# Reshaping an antibody's contacts with a DUF6881 domain

The surface covered by this antibody Fv combines hydrophobic side chains on the target's strands, several loops, and a helical stretch bordered by acidic residues. The target is a DUF6881 domain-containing protein from Paenibacillaceae.

Target sequence: MEYLRCKWIHDLVNEPTIIILEIDENRFETRKIEIFRDGKFGIAAPNLEYMNTRLGEVPLPEMEEIARDEQFKVQIISSQEFNEIWRDKIQLFIRFLKD

Starting design: VH: QVQLVQSGAEVKKPGASVKVSCKASGYIFTSYYINWVRQAPGQGLEWMGWISPNSGGTNYAQKVQGRVTMTADTSTSTAYMDLRSLRSDDTAVYYCARSLTPGFTRRGNGLDVWGQGTTVTVSS VL: DIVMTQTPLSLSVTPGQPASISCKSSQSLVDSYGDTYLYWYLQKPGQPPQLLIYEGSNRFSGVPDRFSGSGSGTDFTLKISRVEAEDVGIYYCMQDLQYPYTFGQGTKVEIK

The predicted pose of the binder on its target:
Amino acid sequence: MEYLRCKWIHDLVNEPTIIILEIDENRFETRKIEIFRDGKFGIAAPNLEYMNTRLGEVPLPEMEEIARDEQFKVQIISSQEFNEIWRDKIQLFIRFLKD
Amino acid sequence: QVQLVQSGAEVKKPGASVKVSCKASGYIFTSYYINWVRQAPGQGLEWMGWISPNSGGTNYAQKVQGRVTMTADTSTSTAYMDLRSLRSDDTAVYYCARSLTPGFTRRGNGLDVWGQGTTVTVSS
Amino acid sequence: DIVMTQTPLSLSVTPGQPASISCKSSQSLVDSYGDTYLYWYLQKPGQPPQLLIYEGSNRFSGVPDRFSGSGSGTDFTLKISRVEAEDVGIYYCMQDLQYPYTFGQGTKVEIK
């Protein structure tokens, strides 16, 4: 597993500005966190989609390829960093599901 | 300036094949999917599929599955749509269009930049 | 496949007057979190389509504020508050909730 944090610089409404990814050895996304301008978030995993966040259907490009595009700032993060963020978002998502 | 420029008009007989090109400029070609959409004369729009230029991965509409091949050449920033076993009802303008968001975000699949279209006429 | 049905199929509008176009889907395009899988396009005469509204109600960059998208569930509306001569063409709704992506049959807008 590899873990990435990507800052996405753009002017679109209702699209994420931070994308946090867990990818497998074949570079397919297995968990995903998207953070929006107003602090809302989306999450995705197998059989889980929240706030229109979805796992990619093709392998993620290499970091060097992503970084060629000026709209992205990408860095490798640890599994611990990813899982701390994931745990926080899952707890908030579970509270959202409760009426 | 983001731009998609397509190959010229084609006239084909039933049973032949056609290959339409779509050359991208003004952005990182491998970051976005290329969709193909066609429009028969006097008709609406029909989505045919997309390709990821980075991986070569595709998703085809079932109506054209088995007859279409979408490819990309990253060295020339050009996408291709090859449609085989042409029928008269394949007569249409064929468009390439870029996905609204980069492929790895997969958030939205709106089509923000379109090529000028390629007219394909299939007549006996 | 998700069927997208537009009404009316044709409009004749006096310049400066409002116009309204309906798009109905065969199943909900809005999930329980309020996410909307609907887009609007304009195809001007002799041109490819251009994106107007993404994700239900968001105007794409450069689109005039006289265009607005609204709706929920299966019922969506594109409004033009004051139609101008440059607004003539065919308007299409599209869904990206599931494959294949599908368009409405189009609404032709003309000036009287």

All structures and outcomes here are computer predictions, and none has been confirmed by experiment. Each mutant is built on and compared with the reference, the best design so far. Binder residues are marked HC (heavy chain) or LC (light chain), unmarked residues belong to the target, and numbering runs sequentially along each chain.

## The heavy-chain loops

HC Phe104, in CDR-H3, rests against Cys6, Leu60, Ile66 and Phe72, and its backbone hydrogen-bonds to Lys32. Is the HC Phe104→Arg mutant a poorer binder than the reference?

Yes, it is predicted to be far poorer and is dropped. No reliable bound structure emerges, probably because a charged group is badly suited to this hydrophobic pocket.

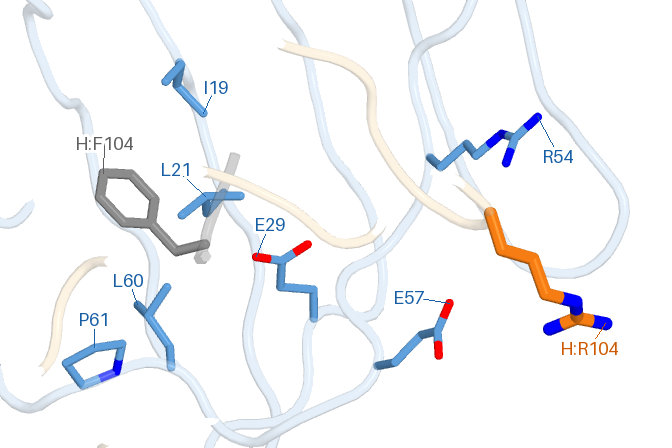
HC Phe104→Arg overlaid on the earlier pose, with the old side chain gray, the new one orange, and target residues including Ile19, Leu21 and Leu60 blue. The close-ups each come from a single predicted structure, whose polar contacts are dashed; the text counts only contacts that most of the models share.

HC Ser31, in CDR-H1, only grazes Asp69. Does HC Ser31→Val improve, impair or maintain binding?

It likely improves it, and the mutant becomes the reference. The valine reaches Phe72, and this nonpolar contact seems to outweigh the loss of hydrogen bonds from the HC Thr105 backbone to Lys32 and from LC Tyr37 to Arg54.

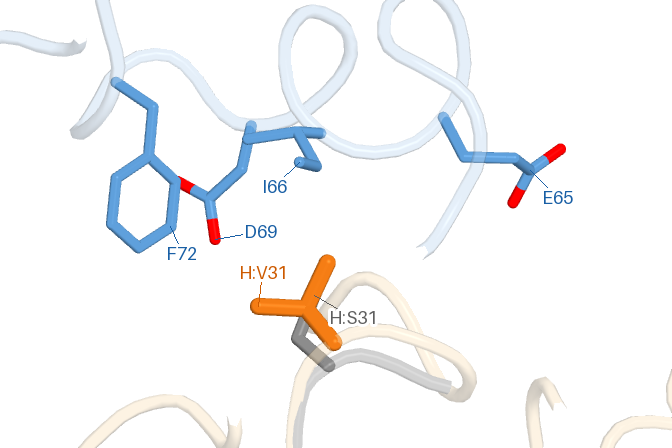
HC Ser31→Val with Glu65, Ile66, Asp69 and Phe72.

Nearby, HC Ile28 lies against Arg68 and Asp69. What happens to binding with HC Ile28→Asn?

Predicted binding stays about where it is, so the isoleucine remains. The asparagine still touches Asp69 and hydrogen-bonds to the Glu65 backbone, perhaps an even trade for the packing on Arg68.

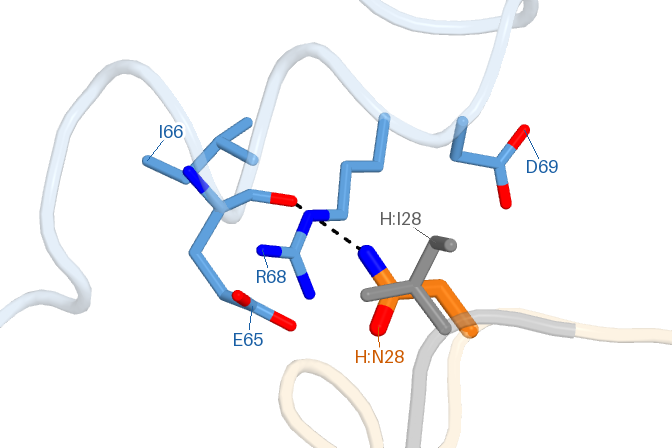
HC Ile28→Asn with Glu65, Arg68 and Asp69.

HC Pro102, in CDR-H3, sits against the rings of Trp8 and Phe72. Would HC Pro102→Met push affinity up or down?

Sharply down, in the prediction, and the proline stays. The mutant cannot be placed on the target with confidence. Methionine is also nonpolar, so proline's compact shape or its restraint on the loop may be what matters.

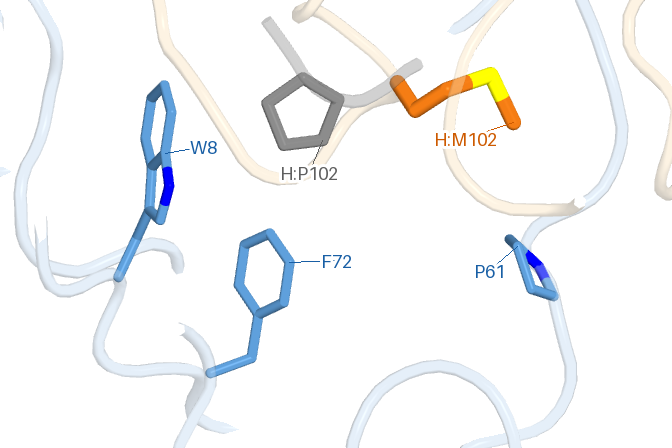
HC Pro102→Met overlaid on the earlier pose, with Trp8, Pro61 and Phe72.

HC Asn54, in CDR-H2, touches Pro61 and hydrogen-bonds to the Pro59 backbone. Where does HC Asn54→Met land relative to the reference?

Below it in predicted binding, so it is set aside. Methionine keeps the Pro61 contact but loses the hydrogen bond, and its extra length finds no new partner. A short polar residue may simply fit better.

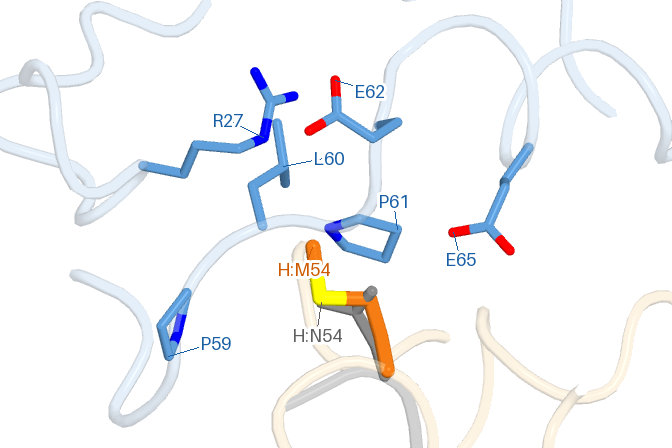
HC Asn54→Met with Pro59, Pro61 and Glu65.

In the reference, HC Arg106 of CDR-H3 lies near another positive charge, Arg54. Is HC Arg106→Leu a poorer binder?

Yes, it is modelled as poorer and is not kept. The leucine meets Gly56 and Glu57, its backbone bonds to Arg54, and HC Arg107 gains salt bridges to Glu15 and Glu34. LC Tyr99 loses its packing on Glu57, but overall the contacts do not explain the decline.

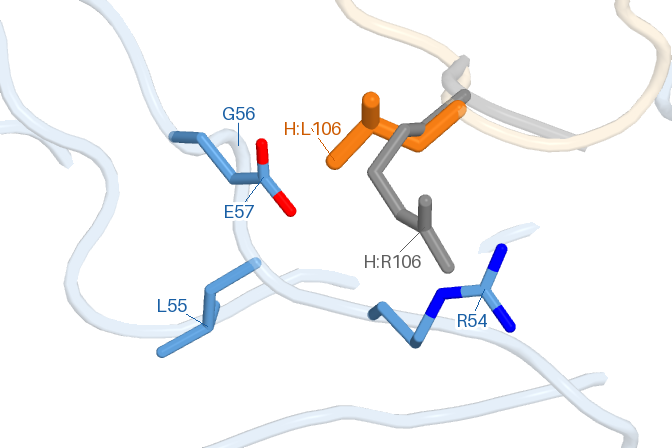
HC Arg106→Leu with Arg54, Gly56 and Glu57.

## Around Asp69 and Leu12

HC Ile28 still leans on Arg68 and Asp69. Does HC Ile28→Thr improve, impair or maintain binding?

Improvement is predicted, making this the new reference. The threonine gives up that packing and hydrogen-bonds to the Asp69 backbone. Asparagine also found a backbone partner without any gain, so threonine's smaller, branched shape or its particular bond may make the difference.

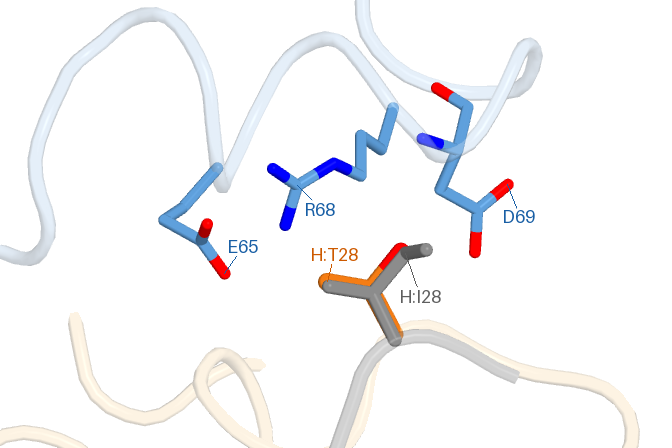
HC Ile28→Thr with Glu65, Arg68 and Asp69.

HC Thr101, in CDR-H3, fits against Trp8 and Glu15. What becomes of binding with HC Thr101→His?

Computed binding falls steeply, and the change is discarded. There is no dependable model of the complex, which suggests that the ring needs more room than this spot offers.

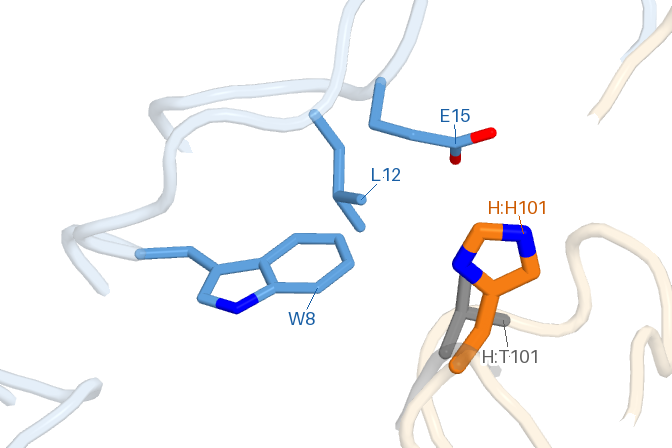
HC Thr101→His with Trp8, Leu12 and Glu15.

LC Tyr54, a framework residue, covers Leu12 and hydrogen-bonds to the Val13 backbone. Does LC Tyr54→Arg move affinity up or down?

Well down, as modelled, so the tyrosine stays. Arginine keeps the Val13 bond and adds a salt bridge to Glu15, but leaves Leu12. LC Asp31 and LC Asp35 also lose their hydrogen bonds to Asn52. The new charge pair apparently cannot repay these losses.

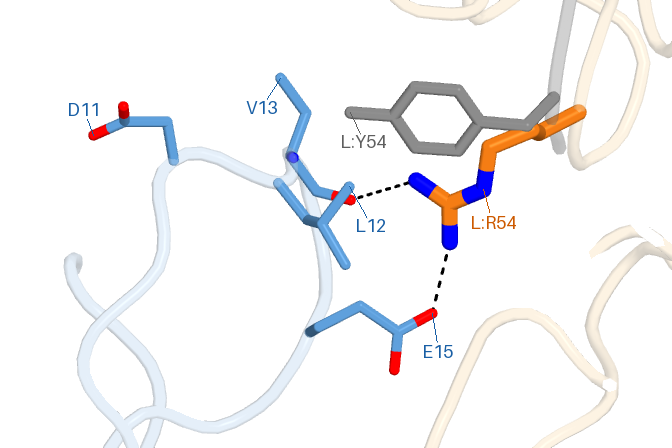
LC Tyr54→Arg with Leu12, Val13 and Glu15.

## Pro59, CDR-H1 and the Trp8 patch

HC Gly57, in CDR-H2, makes only faint contact with Val58. Where does HC Gly57→Ile stand against the reference?

Above it in predicted binding, and it takes over as the reference. The isoleucine settles onto Val58 and Pro59, plausibly covering nonpolar surface that glycine leaves open.

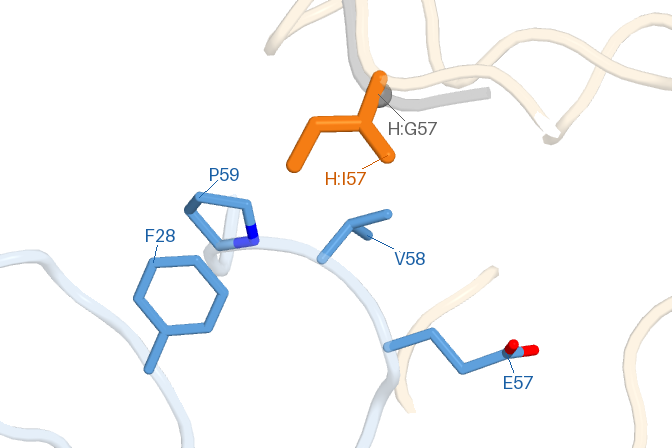
HC Gly57→Ile with Phe28, Val58 and Pro59.

HC Tyr27, in CDR-H1, just brushes Asp69. Is HC Tyr27→Arg a poorer binder?

Yes, much poorer by prediction, and it goes no further. The arginine makes no consistent contact with the target. Losing so light a touch hardly explains the result, though an aromatic residue here often supports the shape of CDR-H1.

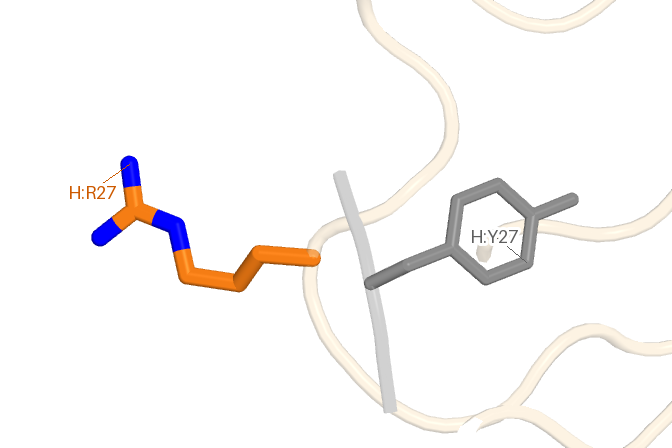
HC Tyr27→Arg, with the old binder overlaid on the new pose and no target residue close enough to draw.

HC Thr101 remains against Trp8 and Glu15. Does HC Thr101→Trp improve, impair or maintain binding?

It likely impairs it severely, and the threonine is retained. As with histidine, no trustworthy bound structure results. Both outcomes point to a tight limit on size.

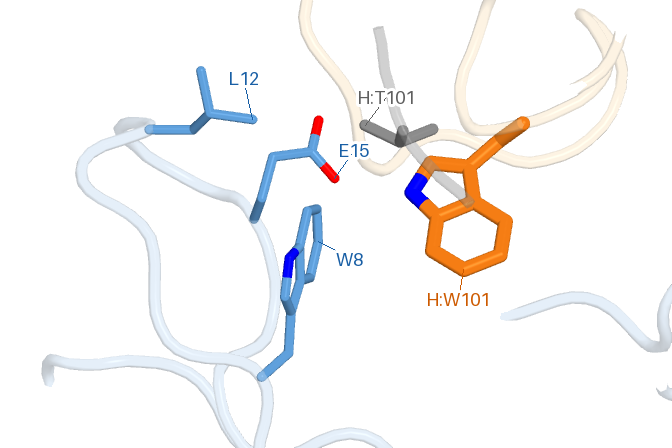
HC Thr101→Trp overlaid on the earlier pose, with Trp8, Leu12 and Glu15.

HC Ser55, in CDR-H2, touches Pro59, while HC Phe104 occupies the pocket of Cys6, Leu60, Ile66 and Phe72. What happens to binding with HC Ser55→Arg + HC Phe104→Tyr?

It is expected to decrease, and neither change is kept. The tyrosine preserves the pocket contacts and adds Ile19. The arginine stays on Pro59 and bonds to the Asn26 backbone, but comes close to Arg27. Charge repulsion or a buried hydroxyl could be responsible, and this mutant cannot separate the two.

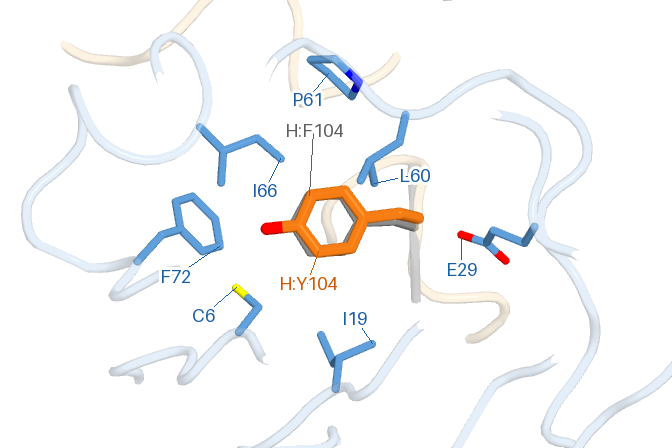
HC Phe104→Tyr with Cys6, Ile19, Leu60, Ile66 and Phe72.

## From Glu15 to Met51 and Val58

HC Thr105, in CDR-H3, contacts Trp8, Pro16 and Ile19, and LC Glu55, in CDR-L2, sits near the similarly charged Glu15. Does HC Thr105→Trp + LC Glu55→His send affinity up or down?

Far down, according to the prediction, so both are dropped. The histidine scarcely meets Glu15. The tryptophan keeps Ile19 but exchanges Trp8 and Pro16 for Cys6 and Phe72, while HC Val31 loses Ile66 and Phe72. The large ring may be displacing its neighbours, although neither change is tested alone.

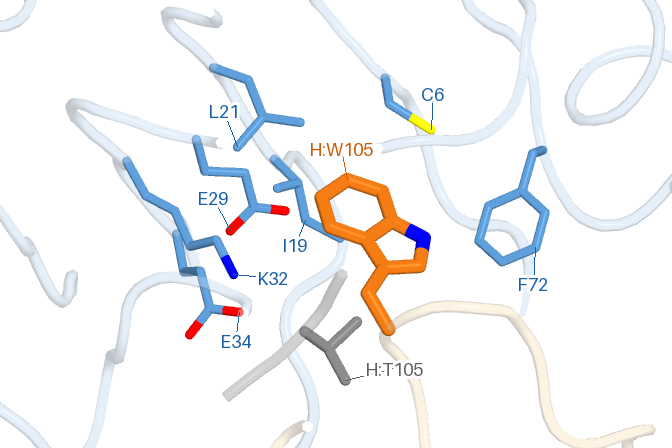
HC Thr105→Trp with Cys6, Ile19 and Phe72.

LC Tyr33, in CDR-L1, lies on Tyr50 and Met51. Where does LC Tyr33→Arg land relative to the reference?

Lower in computed binding, so the tyrosine stays. Arginine leaves Tyr50 and hardly reaches Met51, and LC Asp35 loses its bond to Asn52. The lost ring packing probably counts for more than gains elsewhere, such as a salt bridge from HC Arg106 to Glu15.

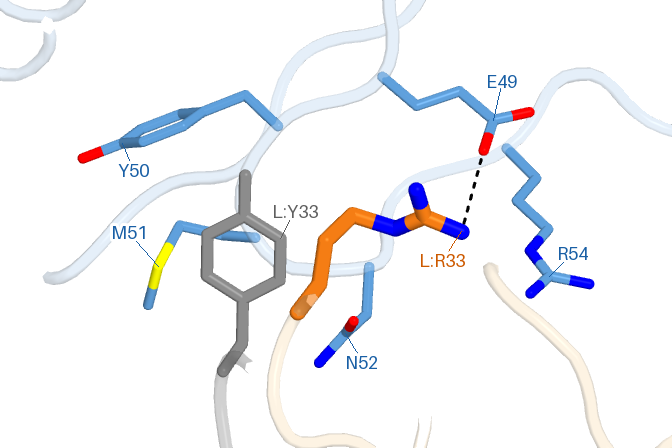
LC Tyr33→Arg with Tyr50, Met51 and Asn52.

HC Ser55 still rests on Pro59. Is HC Ser55→Asp a poorer binder?

No, it is predicted to be about equivalent, and the reference is unchanged. Aspartate keeps the Pro59 contact, suggesting room for another small polar residue. HC Asn54 loses its bond to the Pro59 backbone at no evident cost, so that bond alone may not explain the HC Asn54→Met result.

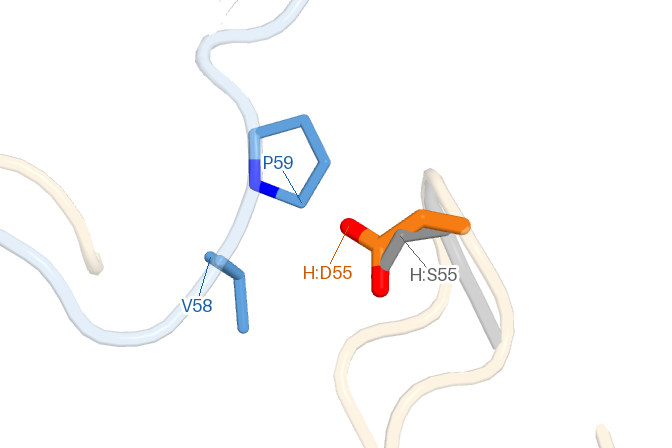
HC Ser55→Asp with Val58 and Pro59.

HC Tyr33, in CDR-H1, presses on Val58, while HC Gly103, in CDR-H3, has no regular target partner. Does HC Tyr33→Phe + HC Gly103→Val improve, impair or maintain binding?

It likely improves it, and both changes are carried forward. Phenylalanine keeps the Val58 contact, and valine adds packing on Val58 and Pro61, though HC Asn54 again loses its Pro59 bond. A more nonpolar cover for this stretch is a plausible reason, but neither change can be credited alone.

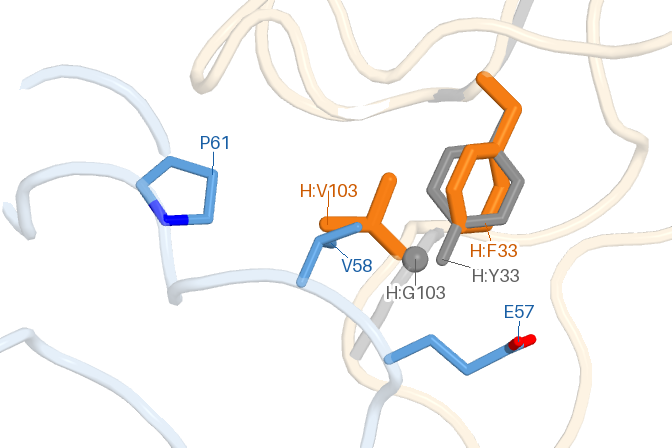
HC Tyr33→Phe + HC Gly103→Val with Glu57, Val58 and Pro61.

## The whole interface

The best design overall carries HC Ile28→Thr + HC Ser31→Val + HC Tyr33→Phe + HC Gly57→Ile + HC Gly103→Val. It is predicted to bind far better than the starting design, with a confidently modelled interface.

Final design: VH: QVQLVQSGAEVKKPGASVKVSCKASGYTFTVYFINWVRQAPGQGLEWMGWISPNSGITNYAQKVQGRVTMTADTSTSTAYMDLRSLRSDDTAVYYCARSLTPVFTRRGNGLDVWGQGTTVTVSS VL: DIVMTQTPLSLSVTPGQPASISCKSSQSLVDSYGDTYLYWYLQKPGQPPQLLIYEGSNRFSGVPDRFSGSGSGTDFTLKISRVEAEDVGIYYCMQDLQYPYTFGQGTKVEIK

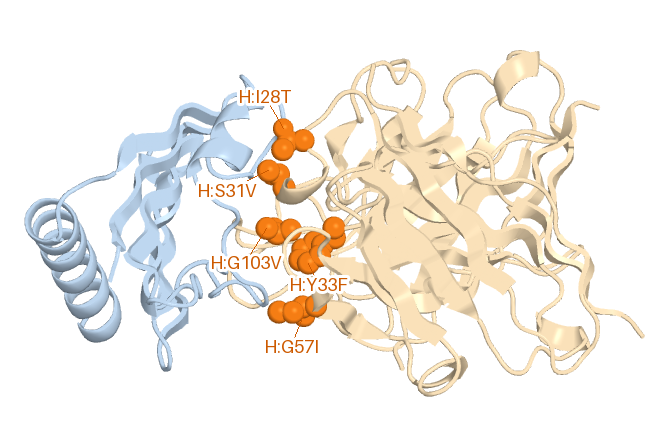
The whole final complex, with the target pale blue, the binder pale orange and the side chains that differ from the start as orange spheres.

The predictions favor a closely fitted CDR-H3 on the target's hydrophobic patch: HC Phe104 in the pocket of Cys6, Leu60, Ile66 and Phe72, HC Pro102 against Trp8 and Phe72, and small residues such as HC Thr101 and HC Thr105 beside Trp8. Around this core they favor modest nonpolar side chains where the starting design barely reaches, with HC Val31 on Phe72 and HC Ile57 on Val58 and Pro59. HC Phe33 and HC Val103, as a pair, extend the cover of Val58 and Pro61.

At the edges, the models prefer HC Thr28, although its Asp69 bond is not evident in the final complex, along with HC Asn54, HC Arg106 and a small polar residue at HC position 55. They also favor keeping LC Tyr54 on Leu12, LC Tyr33 on Tyr50 and Met51, and HC Tyr27 despite its minimal contact.

The predictions argue against bulky rings at HC position 101, against exchanging HC Pro102 for a long flexible side chain, and against swapping aromatic residues for arginine. That swap lowers predicted binding wherever it is tried, even when it creates a salt bridge.